An arginine stands out on one face of small, acid-soluble spore protein I from Paenibacillaceae, a positive charge on a helix in a patch rich in aspartate and glutamate. This protein is our target, and the binder is an antibody Fv. Every structure and effect on binding here is computed by a prediction model, and none is measured.

Target: MNLNLRQAIVQRVTDKTDEEIFEIIADSVDGEERVLPGLGVLFEIIWKNSGSDVQNQLVTTLREHLA

Starting antibody: VH: QVQLVQSGAEVKKPGSSVKVSCKASGGTFDYYKIGWVRQAPGQGLEWVGSVKSASGETNYARKFQGRVTITADKSSNIAYMELTSLRFEDTAVYYCARMQEIYPDPNDYLGRYYMDVWGQGTTVTVSS VL: QSALTQPPSASGSPGQSVTISCTGTYNDGGILVSVSWYQQHAGKVPKLMIFEVSNRPSGVPDRFSGSKSGNTASLTVSGLQAEDEADYYCSSKIVRQGIYVFGGGTKLTVL

Computed backbone of the complex, before any changes:
């Protein structure tokens, strides 16, 4: 195994434009369960590199859509 | 290996509707997108729309909004495209295609979709 | 008119290389994302040759290659063979709309 999960996901998006990253995320929503860890890595990166206002907004959005 | 088998040719009058079926065999239908592409005689490929089989979410090209309905039945592995208010210019071969995620790297856990398997096409002729 | 512009034709002699371009236009969201290339022989169904700009599916010869620079994608067919004579279509997603668009197609003639 040449790359771990985090390294592989970072490599997939590192040289991409915002538009390309948007479409990668959109293509991963409602995909096979295999893509959920990839979305998880992206979420982790966003979380770790966001301020508390954005983190709170993410939590609020999640809470409002839990069924 | 996955194959897509489409329903047979149709001759329809202007103003009527057509419903084309697309059956997948030899693989799972789960979490596919099924795309529909048409080709008028002597013309190029034209996107009609798609459906995500898992959620039923659809996306239609603007040209077809209001006239097309695309559905997928996971239990039978059949997708359908229905086009209403048919016009002479709707005469075309209609293809379904499986939009499969291709994973060239086992560690690539993000989606990408490509039309990798195509049905053989269904000729729809709109004639008075 | 398509949001993706291709030359209507291209030609080359056996053994040569030909490049077919696909350029996005801004009037229909023609920013190229996830470019694919399809080959269609007369009377046949389309076949995927290149996906995500430069990747080849299994079974596609390595003389088919793809690239992108700015908002122009290119398909290059090297070592041209008679069986390469076909129509070639590029496709891309329209950003944020979840739908696809095809170029108008390029008829490749092997001289």
């Amino acid at each position: 195994m040449n790359l771990n999960l985090r390294q592989a996901i970072v490599q997939r998006v590192t040289d991409k434009t915002d538009e390309e990253i948007f479409e990668i995320i959109a293509d991963s929503v409602d995909g096979e369960e295999r893509v959920l860890p990839g979305l998880g890595v992206l979420f982790e990166i966003i979380w770790k590199n966001s301020g508390s206002d954005v983190q709170n907004q993410l939590v609020t959005t999640l809470r409002e859509h839990l069924a | 290996q996955v194959q897509l088998v489409q329903s047979g040719a149709e001759v329809k009058k202007p103003g009527s509707s057509v419903k084309v079926s697309c059956k997948a065999s030899g693989g799972t239908f789960d979490y596919y997108k099924i795309g529909w592409v048409r080709q008028a005689p002597g013309q190029g490929l034209e996107w009609v729309g798609s459906v995500k089989s898992a959620s039923g979410e659809t996306n239609y090209a603007r040209k077809f909004q209001g006239r097309v309905t695309i559905t997928a039945d996971k239990s039978s592995n059949i997708a359908y495209m229905e086009l209403t208010s048919l016009r002479f210019e709707d005469t075309a071969v209609y293809y379904c295609a499986r939009m499969q995620e291709i994973y060239p790297d086992p560690n690539d856990y993000l989606g990408r979709y490509y039309m990798d398997v195509w049905g053989q096409g269904t000729t729809v002729t709109v004639s008075s | 008119q398509s949001a993706l512009t291709q030359p209507p034709s291209a030609s080359g002699s056996p053994g040569q290389s030909v490049t077919i371009s696909c350029t996005g236009t801004y009037n229909d969201g023609g920013i190229l994302v996830s470019v694919s290339w399809y080959q269609q022989h007369a009377g046949k169904v389309p076949k995927l040759m290149i996906f995500e700009v430069s990747n080849r599916p299994s079974g596609v010869p390595d003389r088919f290659s793809g690239s992108k620079s700015g908002n122009t994608a290119s398909l290059t067919v090297s070592g041209l063979q008679a069986e390469d004579e076909a129509d070639y279509y590029c496709s891309s997603k329209i950003v944020r709309q979840g739908i696809y668009v095809f170029g108008g197609g390029t008829k490749l003639t092997v001289l």

Heavy-chain residues carry H: and light-chain residues L:, numbered sequentially along each chain, while target residues have no prefix. Each mutant is built on the baseline, the best design so far, and compared with it.

Does H:E101K + L:V95N + L:R96W hurt predicted binding? All three sit in the CDR3 loops, and their contacts are unknown because the model cannot place the starting antibody reliably. Yes, it hurts. The mutant has no dependable placement either, so the structures offer no explanation.

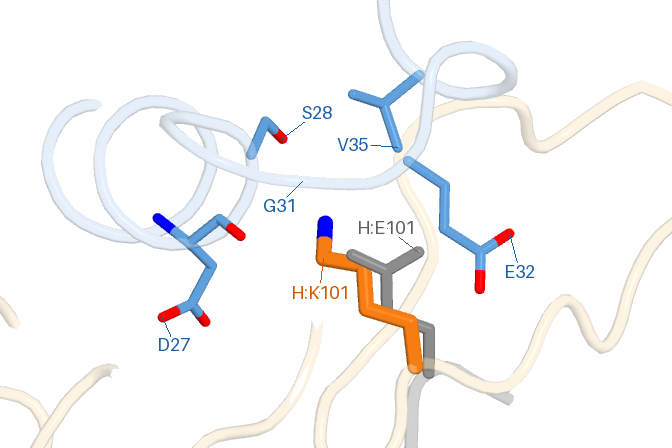
H:E101K near Asp27, Glu32 and Val35, with the old side chain in gray, the new one in orange and target residues in blue. Here and below, any dashes link polar atoms that lie close in one sampled model; the text follows the consensus of the predictions, so the two can differ.

Is H:N107S + H:Y109T + L:K93F predicted to give the target a stronger partner? These CDR3 positions also have no known contacts yet. No, a weaker one. Trimming two side chains and swapping a charge for a ring leaves the docking uncertain, and no single change can be blamed.

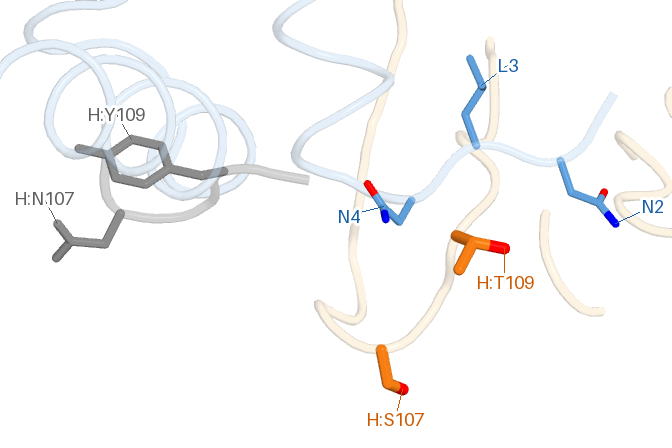
H:Y109T + H:N107S near Asn2, Leu3 and Asn4, with the old binder overlaid on the new pose.

Is predicted binding gained or reduced with H:Y113V? The tyrosine lies late in CDR-H3, with no established partner. Gained, and this becomes the baseline. The antibody now settles into a definite position, with H:Val113 resting against Asp27. A compact side chain probably lets the loop approach where a large ring would not fit.

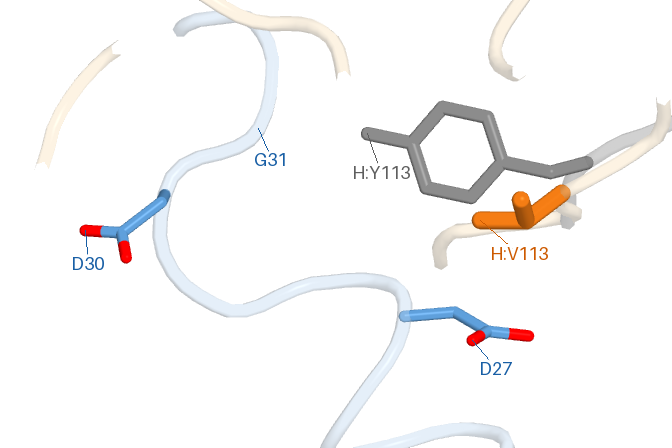
H:Y113V beside Asp27, Asp30 and Gly31.

Is H:Y109P + L:K93R a predicted improvement? In the new baseline, H:Tyr109 lies against Leu5 and Arg34 and shares a backbone hydrogen bond with Gly38, while L:Lys93 forms salt bridges with Glu23 and Asp27. No, it is a large step backward, and the docking becomes uncertain again. Arginine keeps the charge, so the likelier culprit is proline, which removes the aromatic ring and constrains the loop.

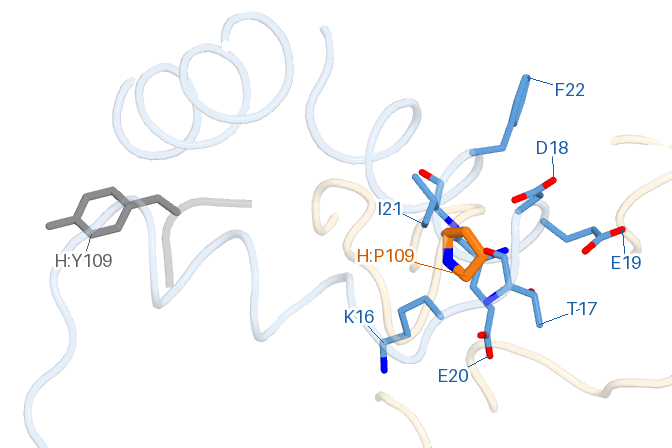
H:Y109P overlaid on the baseline pose, with target residues Lys16 to Phe22.

Would H:Y31D + H:V113W be expected to bind better or worse? H:Tyr31, in CDR-H1, touches Gly31 and Glu32, and H:Val113 touches Asp27. Worse, with no reliable placement. Tryptophan may crowd the spot where valine improved on tyrosine, and the aspartate may be repelled by Glu32. Either could account for the loss.

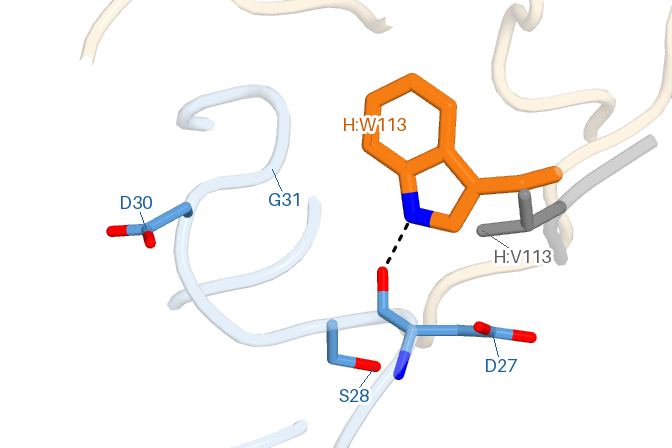
H:V113W beside Asp27, Ser28, Asp30 and Gly31.

Does H:Y109L hurt predicted binding? It replaces only the tyrosine that meets Leu5, Arg34 and Gly38. Yes, badly, and the model can no longer position the antibody. This lone change shows that a hydrophobic side chain is not enough here. A flat ring can lie along an arginine in a way that leucine cannot, and tyrosine also offers a polar tip.

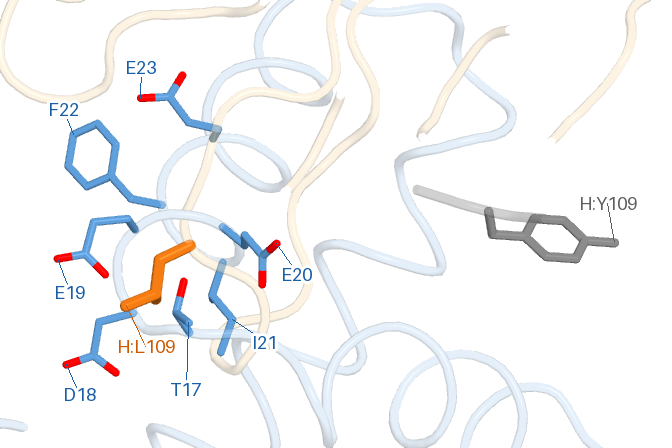
H:Y109L overlaid on the baseline pose, with target residues Thr17 to Glu23.

Does H:Y109F + H:G111A make a stronger predicted partner? Along with the same tyrosine, it alters H:Gly111, whose backbone hydrogen-bonds to Arg12 and Ser28. No, a far weaker one, without a settled position. The chemical difference is just one hydroxyl removed and one methyl added. The hydroxyl may matter, or the loop may need glycine's small size and backbone freedom.

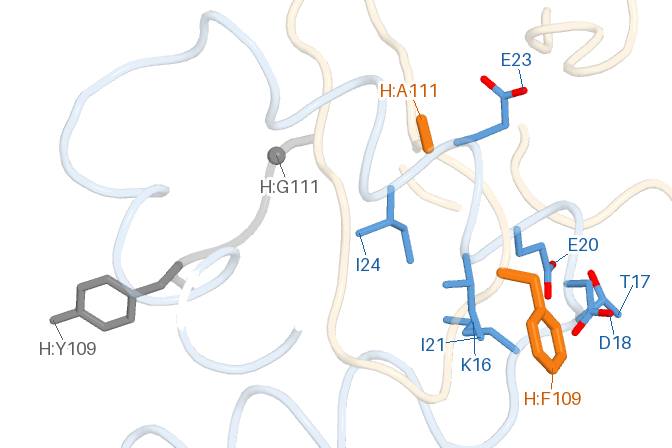
H:Y109F + H:G111A overlaid on the baseline pose, with target residues including Asp18, Glu20, Glu23 and Ile24.

Is predicted binding gained or reduced with H:Y103F + H:D108R + L:K93G? H:Tyr103 leans on Arg34, H:Asp108 pairs with Arg12 while its backbone bonds to Arg34, and L:Lys93 pairs with Glu23 and Asp27. Sharply reduced, and the docking is unresolved. Charge is the probable reason: the mutant offers Arg12 another arginine and takes away the acidic patch's lysine partner, though the individual costs are unknown.

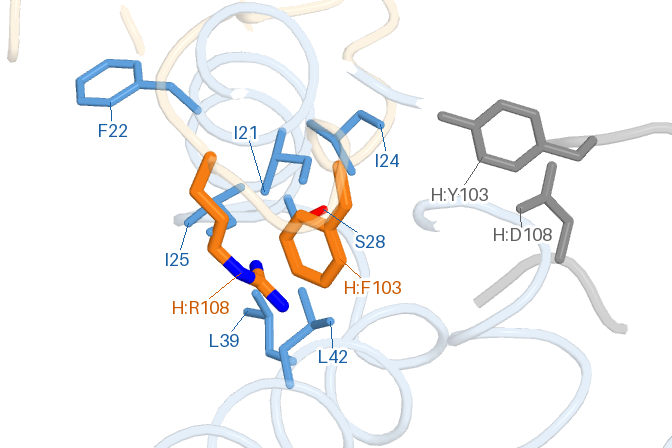
H:Y103F + H:D108R overlaid on the baseline pose, with target residues including Phe22, Ile24, Leu39 and Leu42.

Is H:I102L + H:L110R + H:V113Y predicted to improve on the baseline? H:Ile102 has no lasting contact, and H:Val113 touches Asp27. H:Leu110 nestles among Ile9, Arg12, Ile24, Gly38, Leu39 and Leu42, with its backbone bonded to Arg12. No, it is a big step back, with no trustworthy placement. Arginine seems a poor match for that largely hydrophobic pocket, and restoring H:Tyr113 undoes the earlier gain.

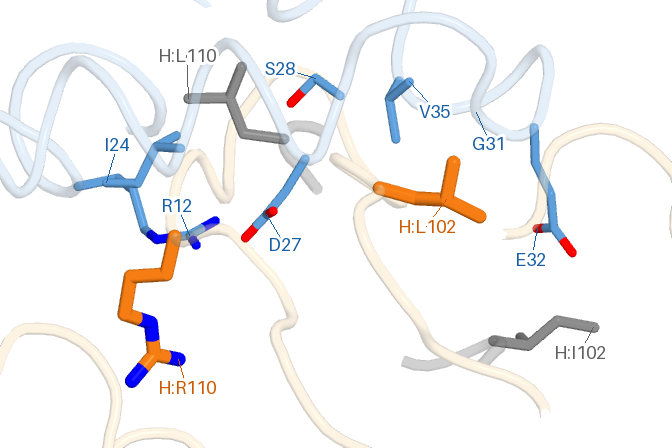
H:L110R + H:I102L overlaid on the baseline pose, with target residues including Arg12, Ile24, Asp27 and Val35.

Would H:Y32F + H:L110I bind better or worse in the model? H:Tyr32 makes no consistent contact, while H:Leu110 fills the pocket just described. Much worse, and the antibody again fails to settle. Isoleucine is as hydrophobic as leucine but branches closer to the backbone, so the pocket may select for shape as well. An indirect effect of H:Y32F remains possible.

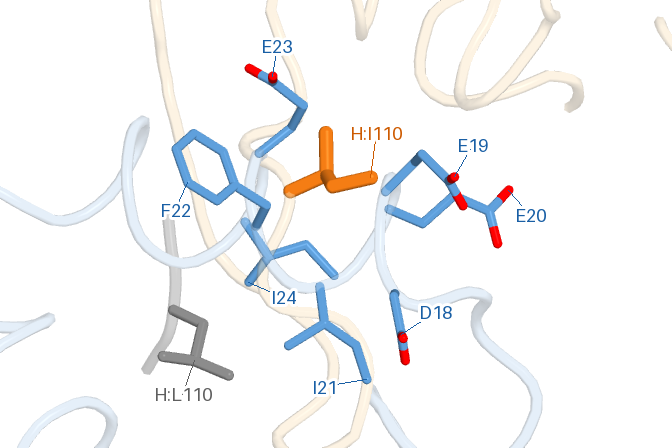
H:L110I overlaid on the baseline pose, with target residues Asp18 to Ile24.

Does L:S34K + L:K93R hurt predicted binding? L:Ser34, in CDR-L1, has no regular target partner, and L:Lys93 bridges to Glu23 and Asp27. No, it helps greatly, and both changes are carried forward. L:Arg93 keeps those salt bridges, while L:Lys34 touches Glu23 and pairs with Asp27. Extra positive charge on this acidic patch probably outweighs the lysine's closeness to Arg12, although neither change is tested alone.

Elsewhere, H:Tyr103 gains a hydrogen bond to Glu32, L:Ile31 reaches Glu19, and H:Tyr109 loses its bond to Gly38. The result also supports proline as the trouble in the earlier mutant containing L:K93R.

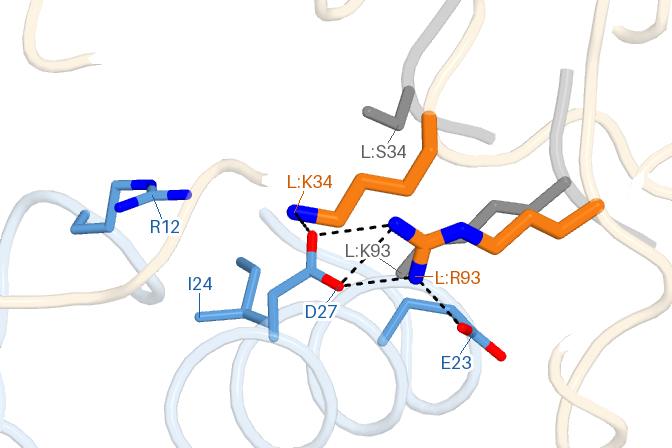
L:K93R + L:S34K beside Arg12, Glu23, Ile24 and Asp27.

Is H:F29S + H:Y31N + L:G30E expected to give the target a stronger partner? H:Phe29 and L:Gly30 have no stable contacts, and H:Tyr31 now only grazes Asp30 and Gly31. Yes, a stronger one, which becomes the baseline. H:Ser29 touches Glu32, and H:Asn31 hydrogen-bonds to the backbone of Gly31, suggesting that small polar residues suit this target loop. L:Glu30 meets Glu19 despite their like charges, so it may simply be tolerated.

Other contacts shift too. L:Arg96 pairs with Glu19, L:Val95 touches Glu23 and the Gly38 bond returns, while the links from H:Gln100 to Glu32, L:Ile31 to Glu19 and L:Lys68 to Glu20 disappear.

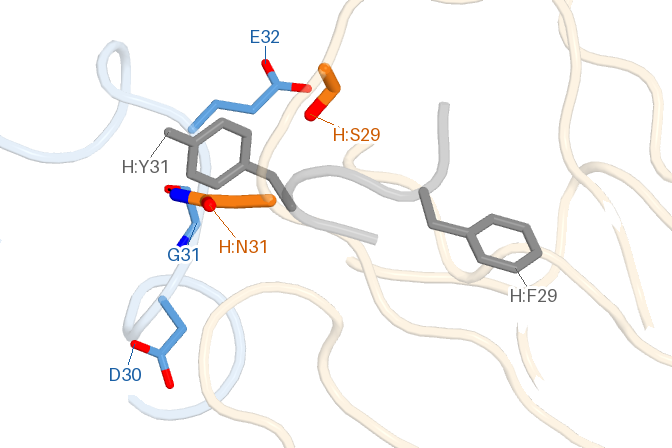
H:Y31N + H:F29S beside Asp30, Gly31 and Glu32.

Is predicted binding gained or reduced with L:V95Y? This CDR-L3 valine sits against Glu19 and Glu23. Reduced. The tyrosine keeps both contacts and adds Phe22, and L:Lys68 recovers its salt bridge with Glu20. However, L:Arg96 loses its bridge to Glu19, L:Lys34 slips off Glu23 and H:Tyr109 leaves Ile9. The larger ring seems to disturb the fit more than its extra contact repays.

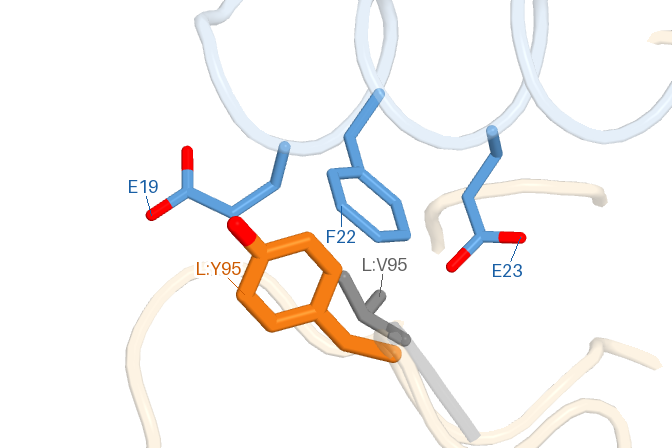
L:V95Y beside Glu19, Phe22 and Glu23.

Is H:E101P + H:D105S + L:G98R an improvement in the prediction? H:Glu101 lies against Gly31 and Glu32 and hydrogen-bonds to the Glu32 backbone, despite the shared negative charge. H:Asp105 bonds to Arg34 through its own backbone, and L:Gly98 has no steady partner. No, it is a major step backward. H:Ser105 keeps its bond and L:Arg98 finds no partner, but H:Pro101 only brushes Glu32. H:Pro106 also lets go of Arg34, and H:Tyr109 of Ile9 and Gly38, so the new proline may be distorting CDR-H3.

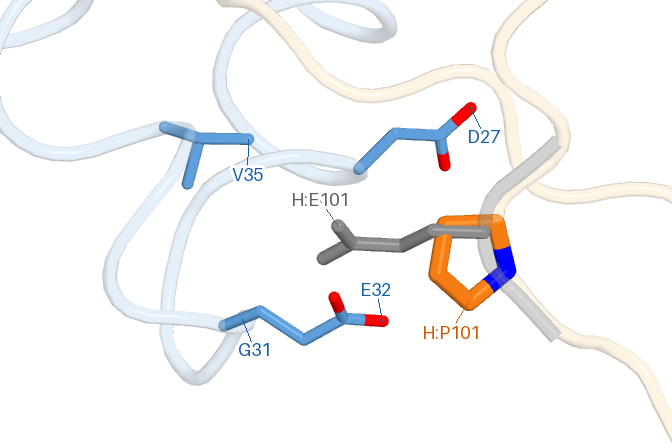
H:E101P near Asp27, Gly31, Glu32 and Val35.

Would H:M99E + L:N55K be predicted to bind better or worse? Neither H:Met99, at the base of CDR-H3, nor L:Asn55, in CDR-L2, holds a contact with the target. Far worse. The new residues make none either, so direct contacts do not explain it. L:Glu52 loses its salt bridge with Arg12, H:Tyr109 leaves Ile9 and L:Val33 leaves Glu23, hinting that the new charges unsettle the loops from behind.

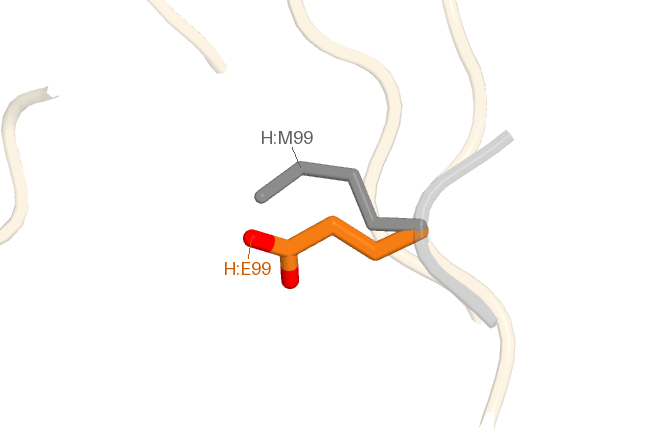
H:M99E, with no target residue close enough to be drawn.

Does H:Q100E + H:D105S + H:P106E hurt predicted binding? H:Gln100 has no lasting contact in this baseline, while H:Asp105 and H:Pro106 hydrogen-bond to Arg34 through their backbones. No, binding is essentially unchanged, and the baseline stays. H:Glu100 finds no partner, and both Arg34 bonds survive, probably because they do not rely on the side chains. Losing the Gly38 bond and some contact between H:Glu101 and Glu32 has little net effect.

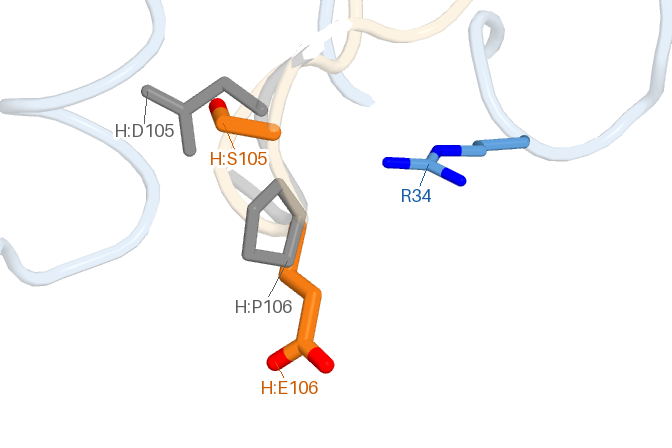
H:D105S + H:P106E beside Arg34.

Does H:P106E + L:G98R give the target a stronger partner in the model? The proline's backbone bonds to Arg34, and the glycine has no regular contact. No, a weaker one. This time H:Glu106 only skims Arg34, H:Asn31 loosens against Gly31 and the Gly38 bond is lost. Since H:P106E was tolerated in other company and both mutants with L:G98R fall back, suspicion falls on that arginine, although it has no steady target contact and is never isolated.

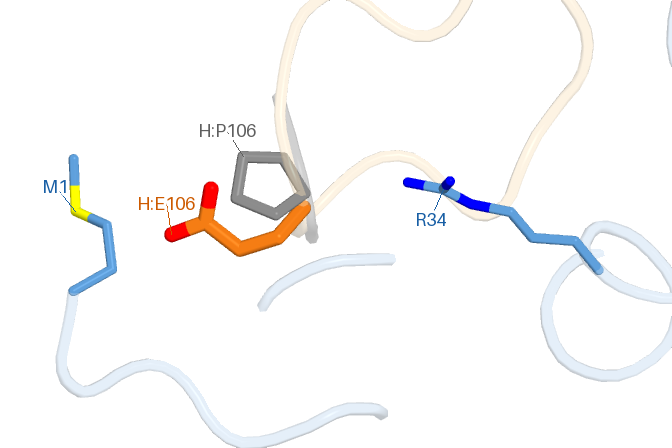
H:P106E near Met1 and Arg34.

Is predicted binding gained or reduced with H:D30S? This CDR-H1 aspartate has no consistent contact with the target. Neither; it is about the same, so the baseline stands. The serine finds no partner either, and H:Gln100 gains a bond to Glu32 as H:Tyr109 loses its bond to Gly38. The charge here seems to matter little.

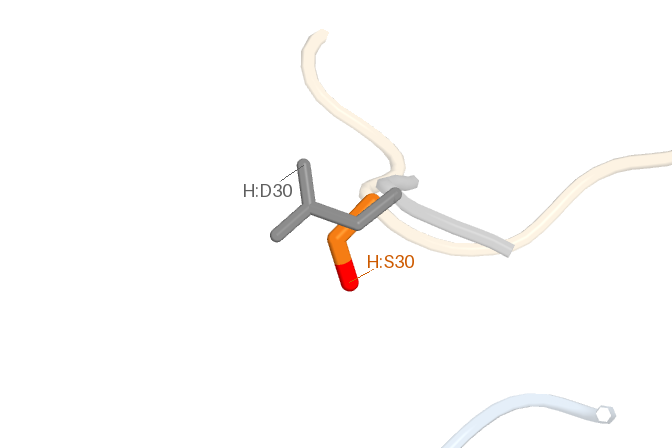
H:D30S, with no target residue near enough to be shown.

The best design overall combines H:F29S + H:Y31N + H:Y113V with L:G30E + L:S34K + L:K93R. Its predicted binding is far better than that of the starting antibody, though the modelled interface is only moderately confident.

Final antibody: VH: QVQLVQSGAEVKKPGSSVKVSCKASGGTSDNYKIGWVRQAPGQGLEWVGSVKSASGETNYARKFQGRVTITADKSSNIAYMELTSLRFEDTAVYYCARMQEIYPDPNDYLGRVYMDVWGQGTTVTVSS VL: QSALTQPPSASGSPGQSVTISCTGTYNDGEILVKVSWYQQHAGKVPKLMIFEVSNRPSGVPDRFSGSKSGNTASLTVSGLQAEDEADYYCSSRIVRQGIYVFGGGTKLTVL

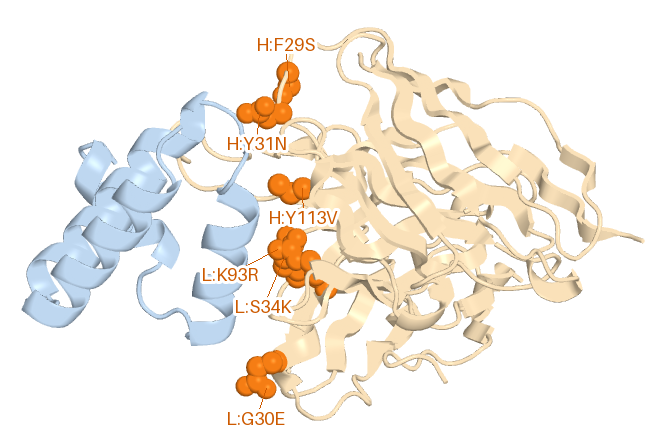
The final complex, with the target in pale blue, the binder in pale orange and the side chains that differ from the start as orange spheres.

The predictions favor a binder built around a closely fitted CDR-H3. H:Leu110 fills the pocket formed by Ile9, Ile24 and Leu42, H:Tyr109 covers Leu5, Ile9 and Arg34, and H:Gly111 brings its backbone up to Arg12 and Ser28. Every mutant that alters these three does worse, even with similar side chains, though only H:Y109L is tested alone. Next to Asp27, compact H:Val113 is preferred to a large ring.

Around that core, the predictions favor matched charges. L:Lys34, L:Arg93 and L:Arg96 face the acidic strip of Glu19, Glu23 and Asp27, H:Lys52 pairs with Asp30, and H:Asp108 and L:Glu52 answer Arg12. The loop at Gly31 and Glu32 appears to suit small polar residues such as H:Ser29 and H:Asn31, alongside hydrogen bonds from H:Glu101 and H:Tyr103.

The model disfavors aromatic bulk at H:113 and L:95, and combinations that add prolines to CDR-H3, reverse the charge facing Arg12 or put new charges at supporting positions such as H:99, L:55 and L:98. There appears to be more freedom at H:30, which makes no steady contact, and at H:105, which reaches the target through its backbone.